# Mutating a minibinder against the transcriptional regulator YhcF

Target, from the GntR-family DNA-binding regulator YhcF: MSTPPLITIDPTQPVPPYVQIRDQIADLIGTGELPEGTRLPPVRQLAADLGLATGTVARAYQELEATAHLTTRRGGGTRVAPQPGGSRDAIVRQHAAEFAATMRRLGVTQAEATAAVEAAFTRRAEA

Starting binder, 74 residues: SNYNNPYNFEVDGLTEEQDDEELIGLKERFKEAALELARKLGLSEEEAQSPAFFELAMDIFYAEYAKEDAAAAQ

The site on YhcF combined a partly hydrophobic patch (Val43, Ala58, Tyr61, Thr72) with a rim of arginines (Arg39, Arg44, Arg59, Arg74) and exposed backbone around Gly55 and Gly77. The binder faced it mainly with helices 1 and 3. All structures and outcomes here were computed, so experiments might show something different.

Every mutation was in the binder, and each variant was built on and compared with the current lead, initially the starting design.

## 1. Glutamine in place of Asp19

Asp19, in helix 1, only grazed target Arg44. The variant ranked far better and became the current lead. Gln19 lay against target Pro42 and Arg44 and hydrogen-bonded to the Arg44 backbone, while binder Leu14, Ile24 and Phe30 also gained contacts. The longer side chain probably reached a surface that aspartate could not.

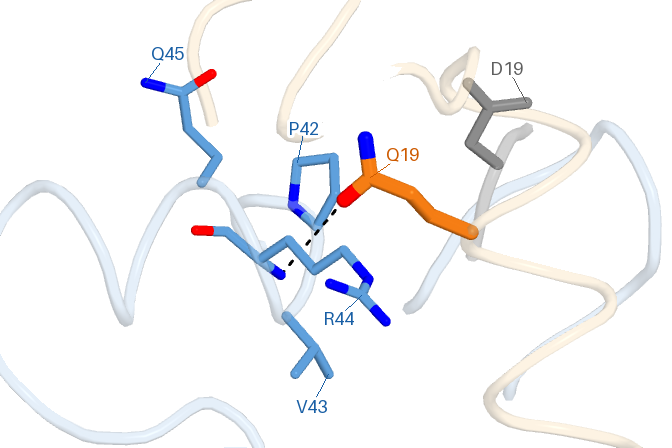
Glutamine (orange) in place of Asp19 (gray), with target Pro42, Val43, Arg44 and Gln45 in blue. The close-ups each come from a single predicted structure, whose polar contacts are dashed; a bond that most other predictions lack is treated as absent in the text.

## 2. Histidine in place of Tyr65

Tyr65, in helix 3, rested on target Gly55. Computed binding went down sharply, so tyrosine stayed. His65 hardly reached target Thr54 and Gly55. Glycine leaves backbone open for a broad ring to cover, and the smaller, more polar histidine presumably covered it poorly.

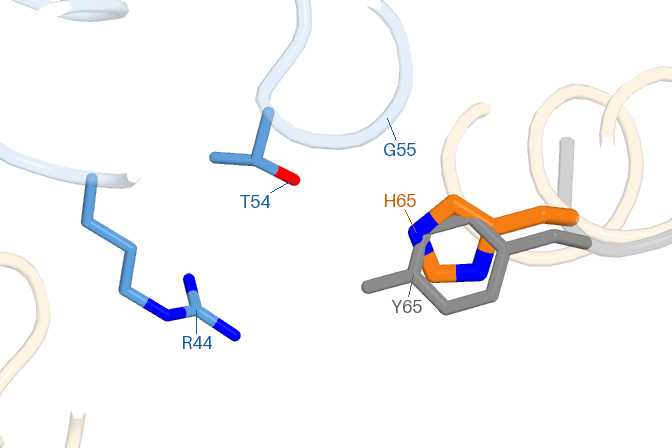
Histidine in place of Tyr65, with target Arg44, Thr54 and Gly55.

## 3. Tyrosine in place of Asp20, valine in place of Tyr62

Asp20, in helix 1, hydrogen-bonded to the backbone of target Gly75 and Gly77. Tyr62, in helix 3, covered target Gly55, Ala58 and Arg59 and hydrogen-bonded to target Gln62. The pair ranked far worse and was dropped. The binder could not be placed reliably, leaving no contacts to interpret. Crowding at 20 or loss of the ring at 62 could have been responsible.

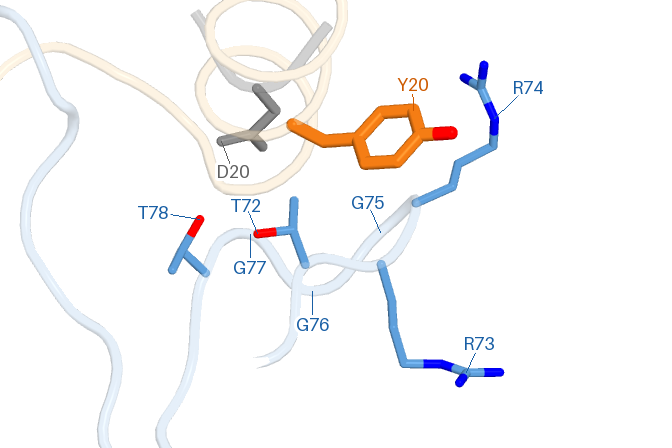
Tyrosine in place of Asp20, with target Thr72 through Thr78.

## 4. Lysine in place of Gln19

Gln19 touched target Pro42 and Arg44 and bonded to the latter's backbone. The ranking hardly moved, and glutamine was retained. The binder shifted, bringing Lys19 against target Gly75 and letting binder Asp20 hydrogen-bond to the backbone of target Val43. These new contacts may have offset those lost.

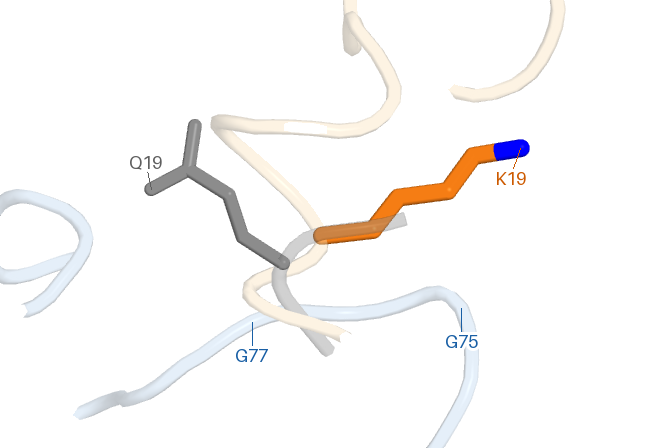
Lysine in place of Gln19, with target Gly75 and Gly77 and the old binder overlaid on the new pose.

## 5. Tyrosine in place of Leu23

Leu23, in helix 1, sat on target Val43, Ala58, Tyr61 and Thr72. This variant was predicted to bind more tightly and took over as the current lead. Tyr23 kept those neighbors and added hydrogen bonds to the target's Glu65 and Gln62 backbone. The larger ring likely filled the patch better. Meanwhile, binder Asp20 traded its backbone bonds for a salt bridge with target Arg39.

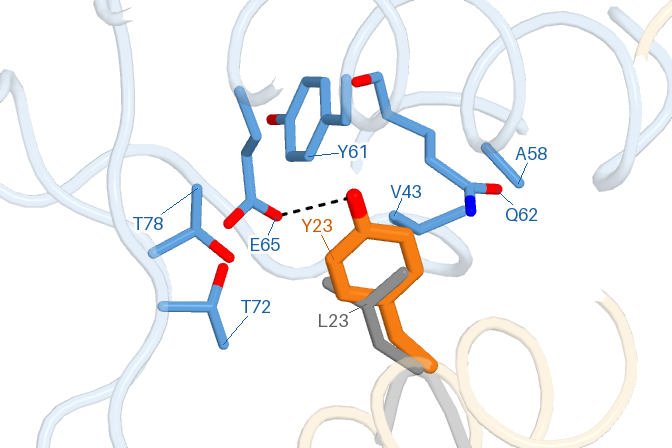
Tyrosine in place of Leu23, with target Val43, Tyr61, Gln62 and Glu65 and the old binder overlaid on the new pose.

## 6. Asparagine in place of Gln19

Gln19 still lay on target Pro42 and Arg44, now bonding to the backbone of target Gln45. Asparagine ranked lower and was not kept. It held only the Arg44 contact, suggesting that the same amide, one carbon shorter, lacked the reach.

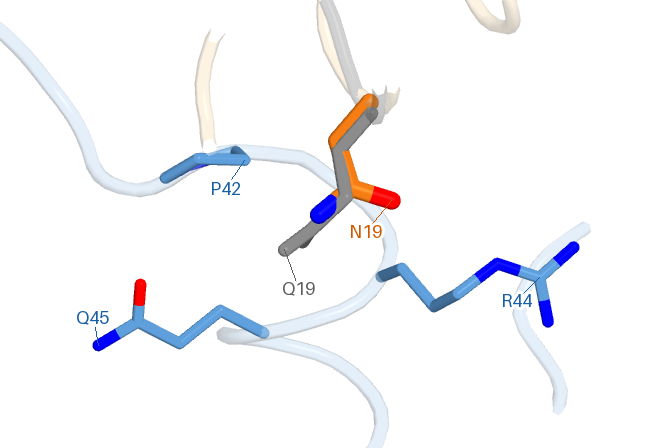
Asparagine in place of Gln19, with target Pro42, Arg44 and Gln45.

## 7. Isoleucine in place of Asp20

Asp20 formed a salt bridge with target Arg39. Computed binding was essentially unchanged, and the current lead stood. Ile20 leaned on target Gly77, so nonpolar contact perhaps made up for the lost charge pair.

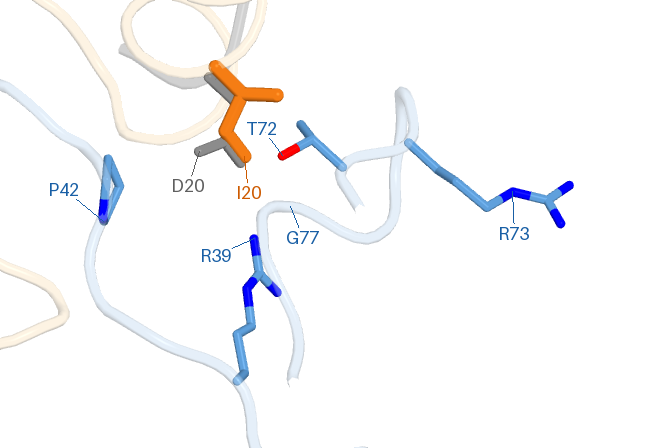
Isoleucine in place of Asp20, with target Arg39, Pro42 and Gly77.

## 8. Isoleucine in place of Asp20, glutamate in place of Asp69

Asp20 paired with target Arg39, while Asp69, in helix 3, just brushed target Thr54. Computed binding went up, and both mutations entered the current lead. Ile20 again met target Gly77, and Glu69 hydrogen-bonded to the backbone of target Thr54 and Gly55. Since isoleucine alone had been neutral, the gain probably came from the longer carboxylate reaching those backbone amides, although Glu69 was never tried alone.

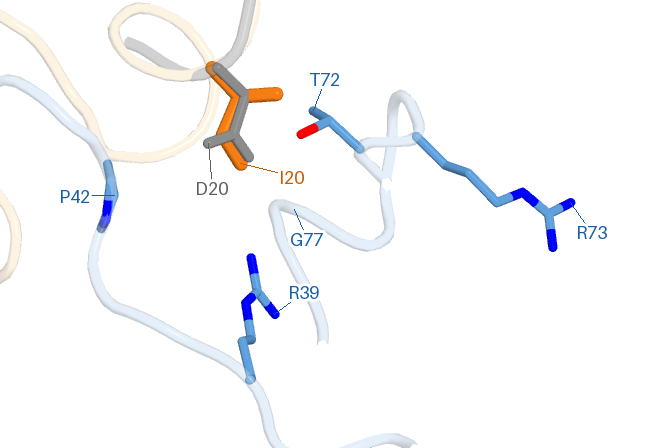
Isoleucine in place of Asp20, with target Arg39, Thr72 and Gly77.

## 9. Phenylalanine in place of Tyr23

Tyr23 covered the hydrophobic patch and hydrogen-bonded to target Gln62 and Glu65. The variant ranked about the same, and tyrosine stayed. Phe23 lost both bonds but still contacted target Val43, Ala58, Tyr61 and Thr72, implying that the ring mattered more than its hydroxyl.

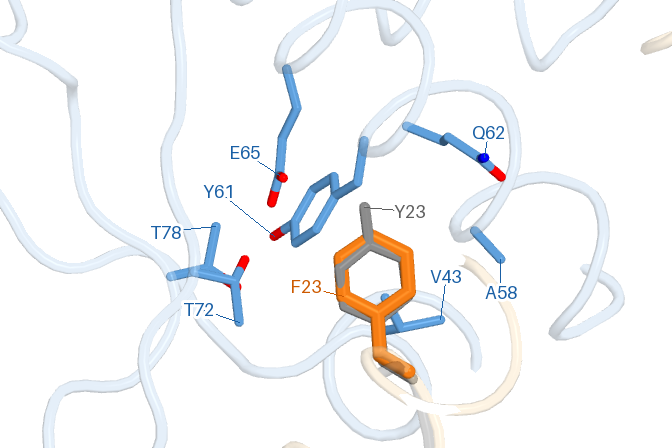
Phenylalanine in place of Tyr23, with target Val43, Ala58, Tyr61 and Thr72.

## 10. Glutamine in place of Glu21, glutamate in place of Met58

Glu21, in helix 1, formed a salt bridge with target Arg74. Met58, in helix 3, lay across target Arg59, Gln62 and Glu63. The combination was predicted to bind more weakly and was set aside. Gln21 lost the salt bridge. Glu58 paired with target Arg59 and bonded to target Gln62, but sat near the negative charge of target Glu63. The lost bridge, that repulsion or both could explain the drop.

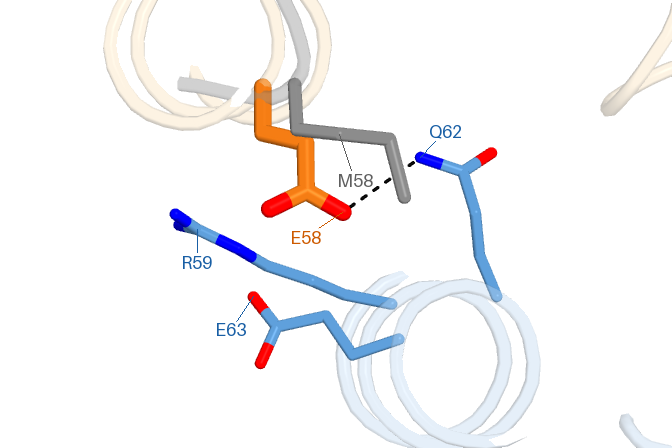
Glutamate in place of Met58, with target Arg59, Gln62 and Glu63.

## 11. Arginine in place of Tyr7

Tyr7, in the loop before helix 1, had no lasting contact with the target. Predicted binding held level, leaving the current lead in place. Arg7 found no regular partner either, so this position seemed to lie outside the interface.

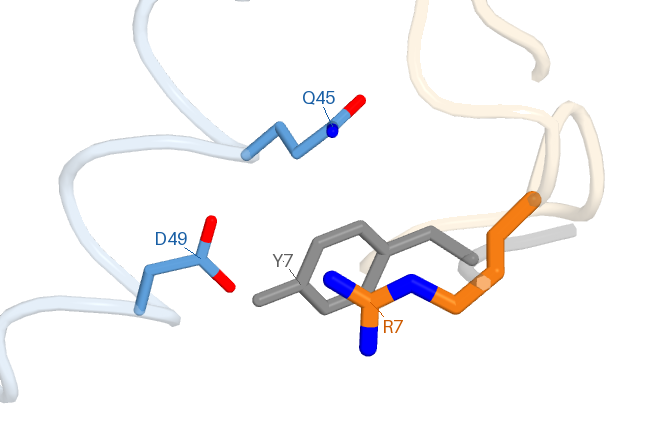
Arginine in place of Tyr7, with target Gln45 and Asp49.

## 12. Alanine in place of Phe9

Phe9, in the same loop, skimmed target Gln45. The variant ranked much as before and was not adopted. Ala9 made no persistent contact, and the ring had apparently contributed little.

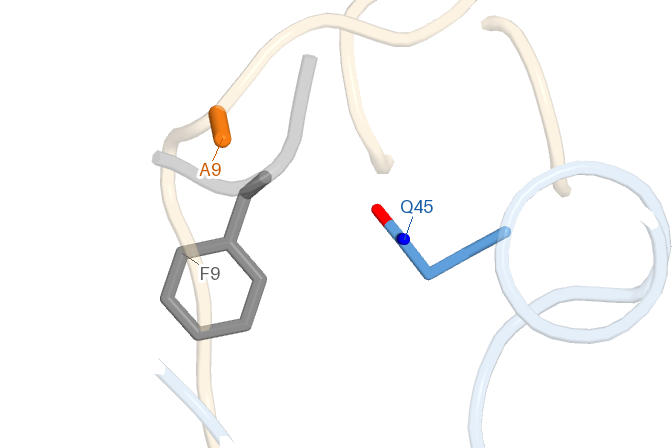
Alanine in place of Phe9, with target Gln45.

## 13. Glycine in place of Asp12

Loop residue Asp12 lay against target Arg44 in a salt bridge. Computed binding scarcely changed, and aspartate remained. Gly12 had only a glancing contact with that arginine. A charge pair on a flexible loop may have been worth little in competition with water.

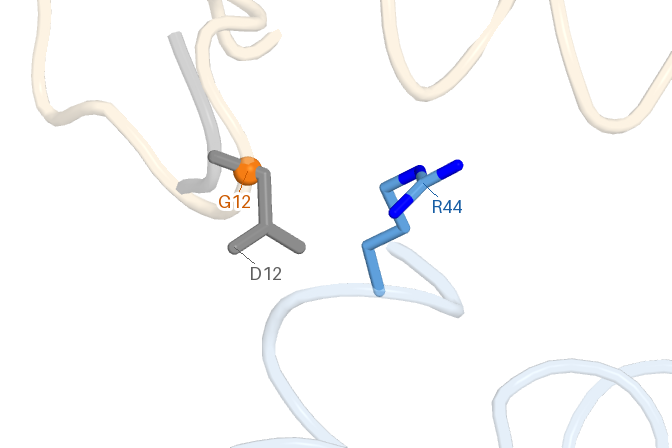
Glycine in place of Asp12, with target Arg44.

## 14. Leucine in place of Tyr23

Tyr23 spanned target Val43, Ala58, Tyr61, Glu65 and Thr72. Returning to leucine ranked worse, so tyrosine was kept. Leu23 reached only target Val43 and Thr72, and binder Glu69 lost its backbone bonds. This again suggested that an aromatic ring seated the binder better.

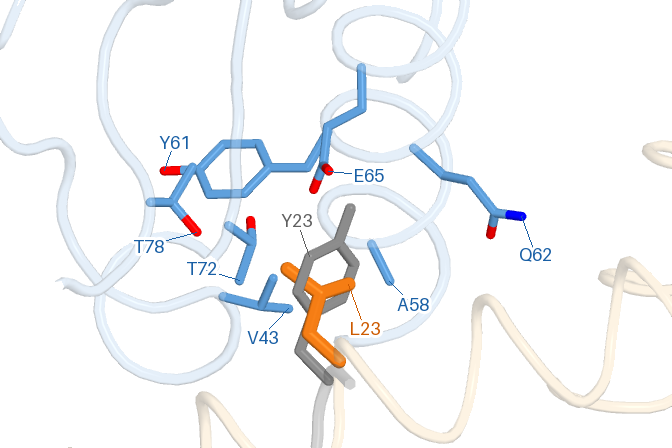
Leucine in place of Tyr23, with target Val43, Ala58, Tyr61 and Thr72.

## 15. Threonine in place of Asp12

Asp12 was paired with target Arg44. Threonine ranked about level and was not carried forward. It touched target Arg44 and Gln45, while binder Val11 lost contact with both. As with glycine, the salt bridge appeared dispensable.

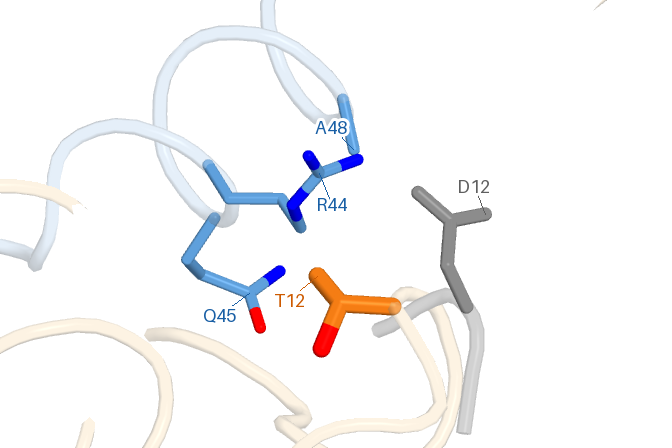
Threonine in place of Asp12, with target Arg44, Gln45 and Ala48.

## 16. Alanine in place of Glu17

Glu17, in helix 1, made marginal contact with target Gly75. Predicted binding was similar, and the current lead stood. Ala17 had no stable partner, consistent with a peripheral position.

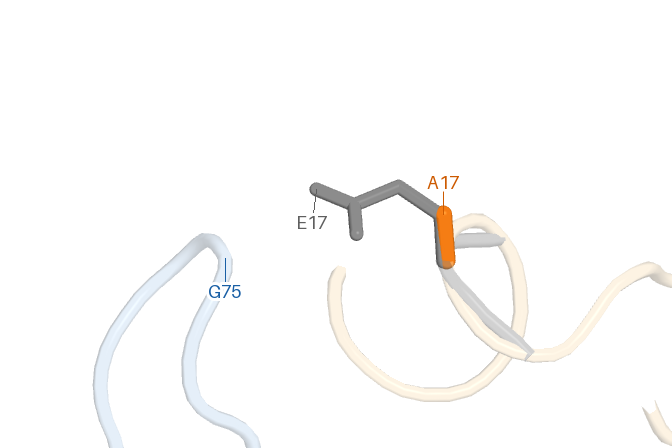
Alanine in place of Glu17, with target Gly75.

## 17. Glycine in place of Val11, isoleucine in place of Leu26

Loop residue Val11 rested on target Arg44 and Gln45, and Leu26, in helix 1, grazed target Ala58. The ranking stayed about even, and neither mutation was kept. Binder Gly11 and Asp12 disengaged, while Ile26 settled against target Ala58 and salt bridges appeared elsewhere. The gains and losses may have cancelled, or all been small.

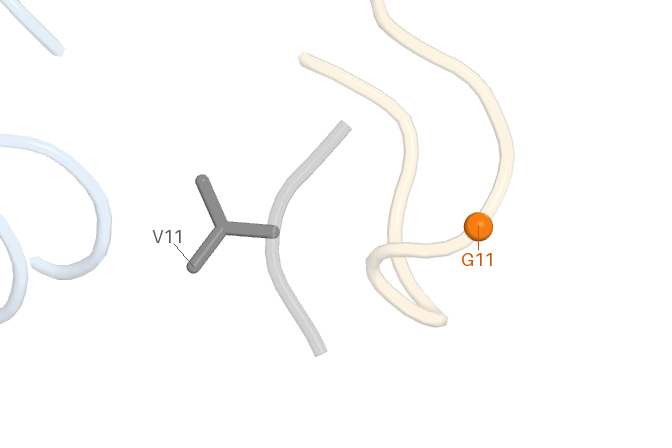
Glycine in place of Val11, with the old binder overlaid on the new pose and no target residue near enough to draw.

## 18. Arginine in place of both Tyr23 and Lys27

Tyr23 filled the hydrophobic patch. Lys27, a turn along helix 1, touched target Gln62 and formed a salt bridge with target Glu65. The variant was predicted to bind far more weakly and was discarded. Both arginines paired with target Glu65, but Arg23 lost contact with target Ala58 and Thr72. Swapping the ring for a charge on a nonpolar surface was the likely cost, though neither mutation was tested separately.

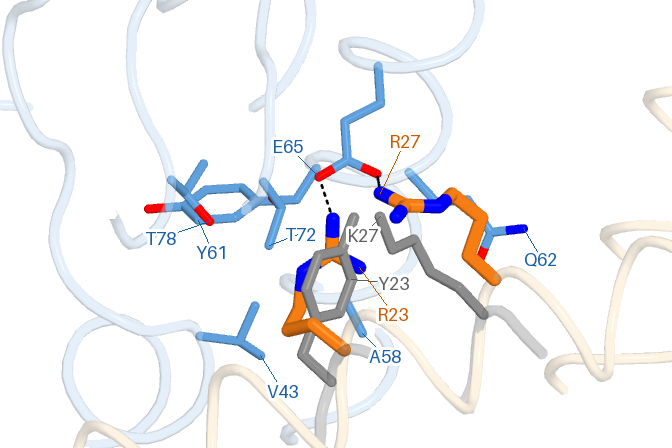
Arginine in place of Tyr23 and Lys27, with target Val43, Tyr61, Gln62 and Glu65.

## 19. Proline in place of Leu14, asparagine in place of Glu55

Loop residue Leu14 leaned on target Arg44, while Glu55, in helix 3, hardly met target Arg59. Computed binding stayed about the same, and the current lead was retained. Both new residues only brushed those arginines, and binder Val11 and Asp12 lost packing, again suggesting that the loop contributed little.

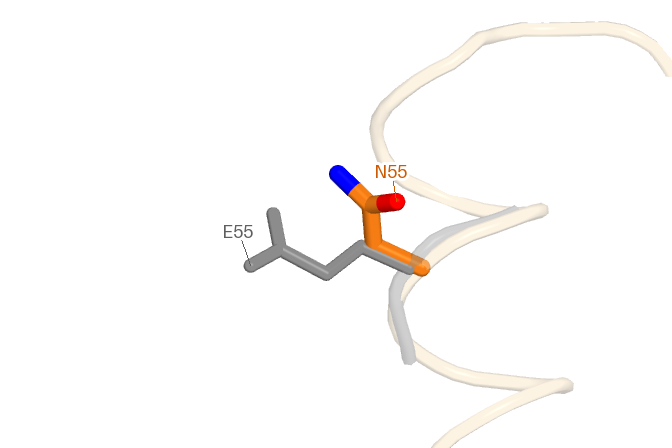
Asparagine in place of Glu55, with no target residue near enough to draw.

## The final design and what the target wants

Variant 8 was the overall best, carrying Gln19, Ile20, Tyr23 and Glu69. It ranked far better than the start, with a confidently predicted interface.

Final binder: SNYNNPYNFEVDGLTEEQQIEEYIGLKERFKEAALELARKLGLSEEEAQSPAFFELAMDIFYAEYAKEEAAAAQ

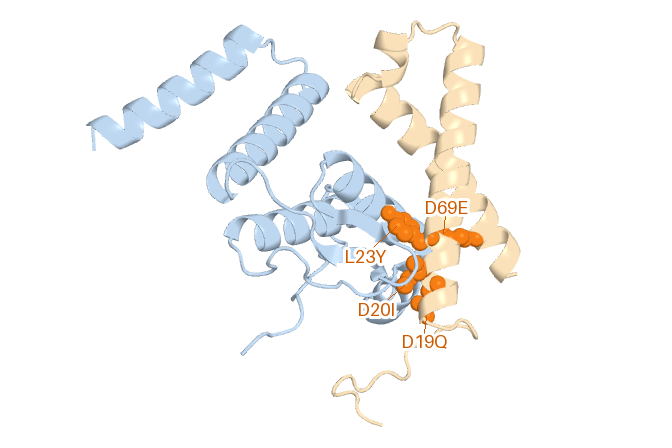
The final complex, with the target pale blue, the binder pale orange and the mutated side chains as orange spheres.

On binder helix 1, the predictions favored tyrosine or phenylalanine at 23, over the target's hydrophobic patch, and a long polar side chain at 19, where glutamine reached the target backbone and lysine did as well in a shifted pose. Position 20 accepted aspartate or isoleucine. On helix 3, they favored tyrosine at 65 over target Gly55 and, probably, glutamate at 69 for the neighboring backbone. The binder's loop and position 17 tolerated the mutations tried.

The predictions argued against short side chains at binder position 19, leucine at 23 and histidine at 65. Paired mutations gave less certain grounds for keeping binder Glu21, Lys27, Met58 and Tyr62, and for avoiding tyrosine at 20 and arginine at 23.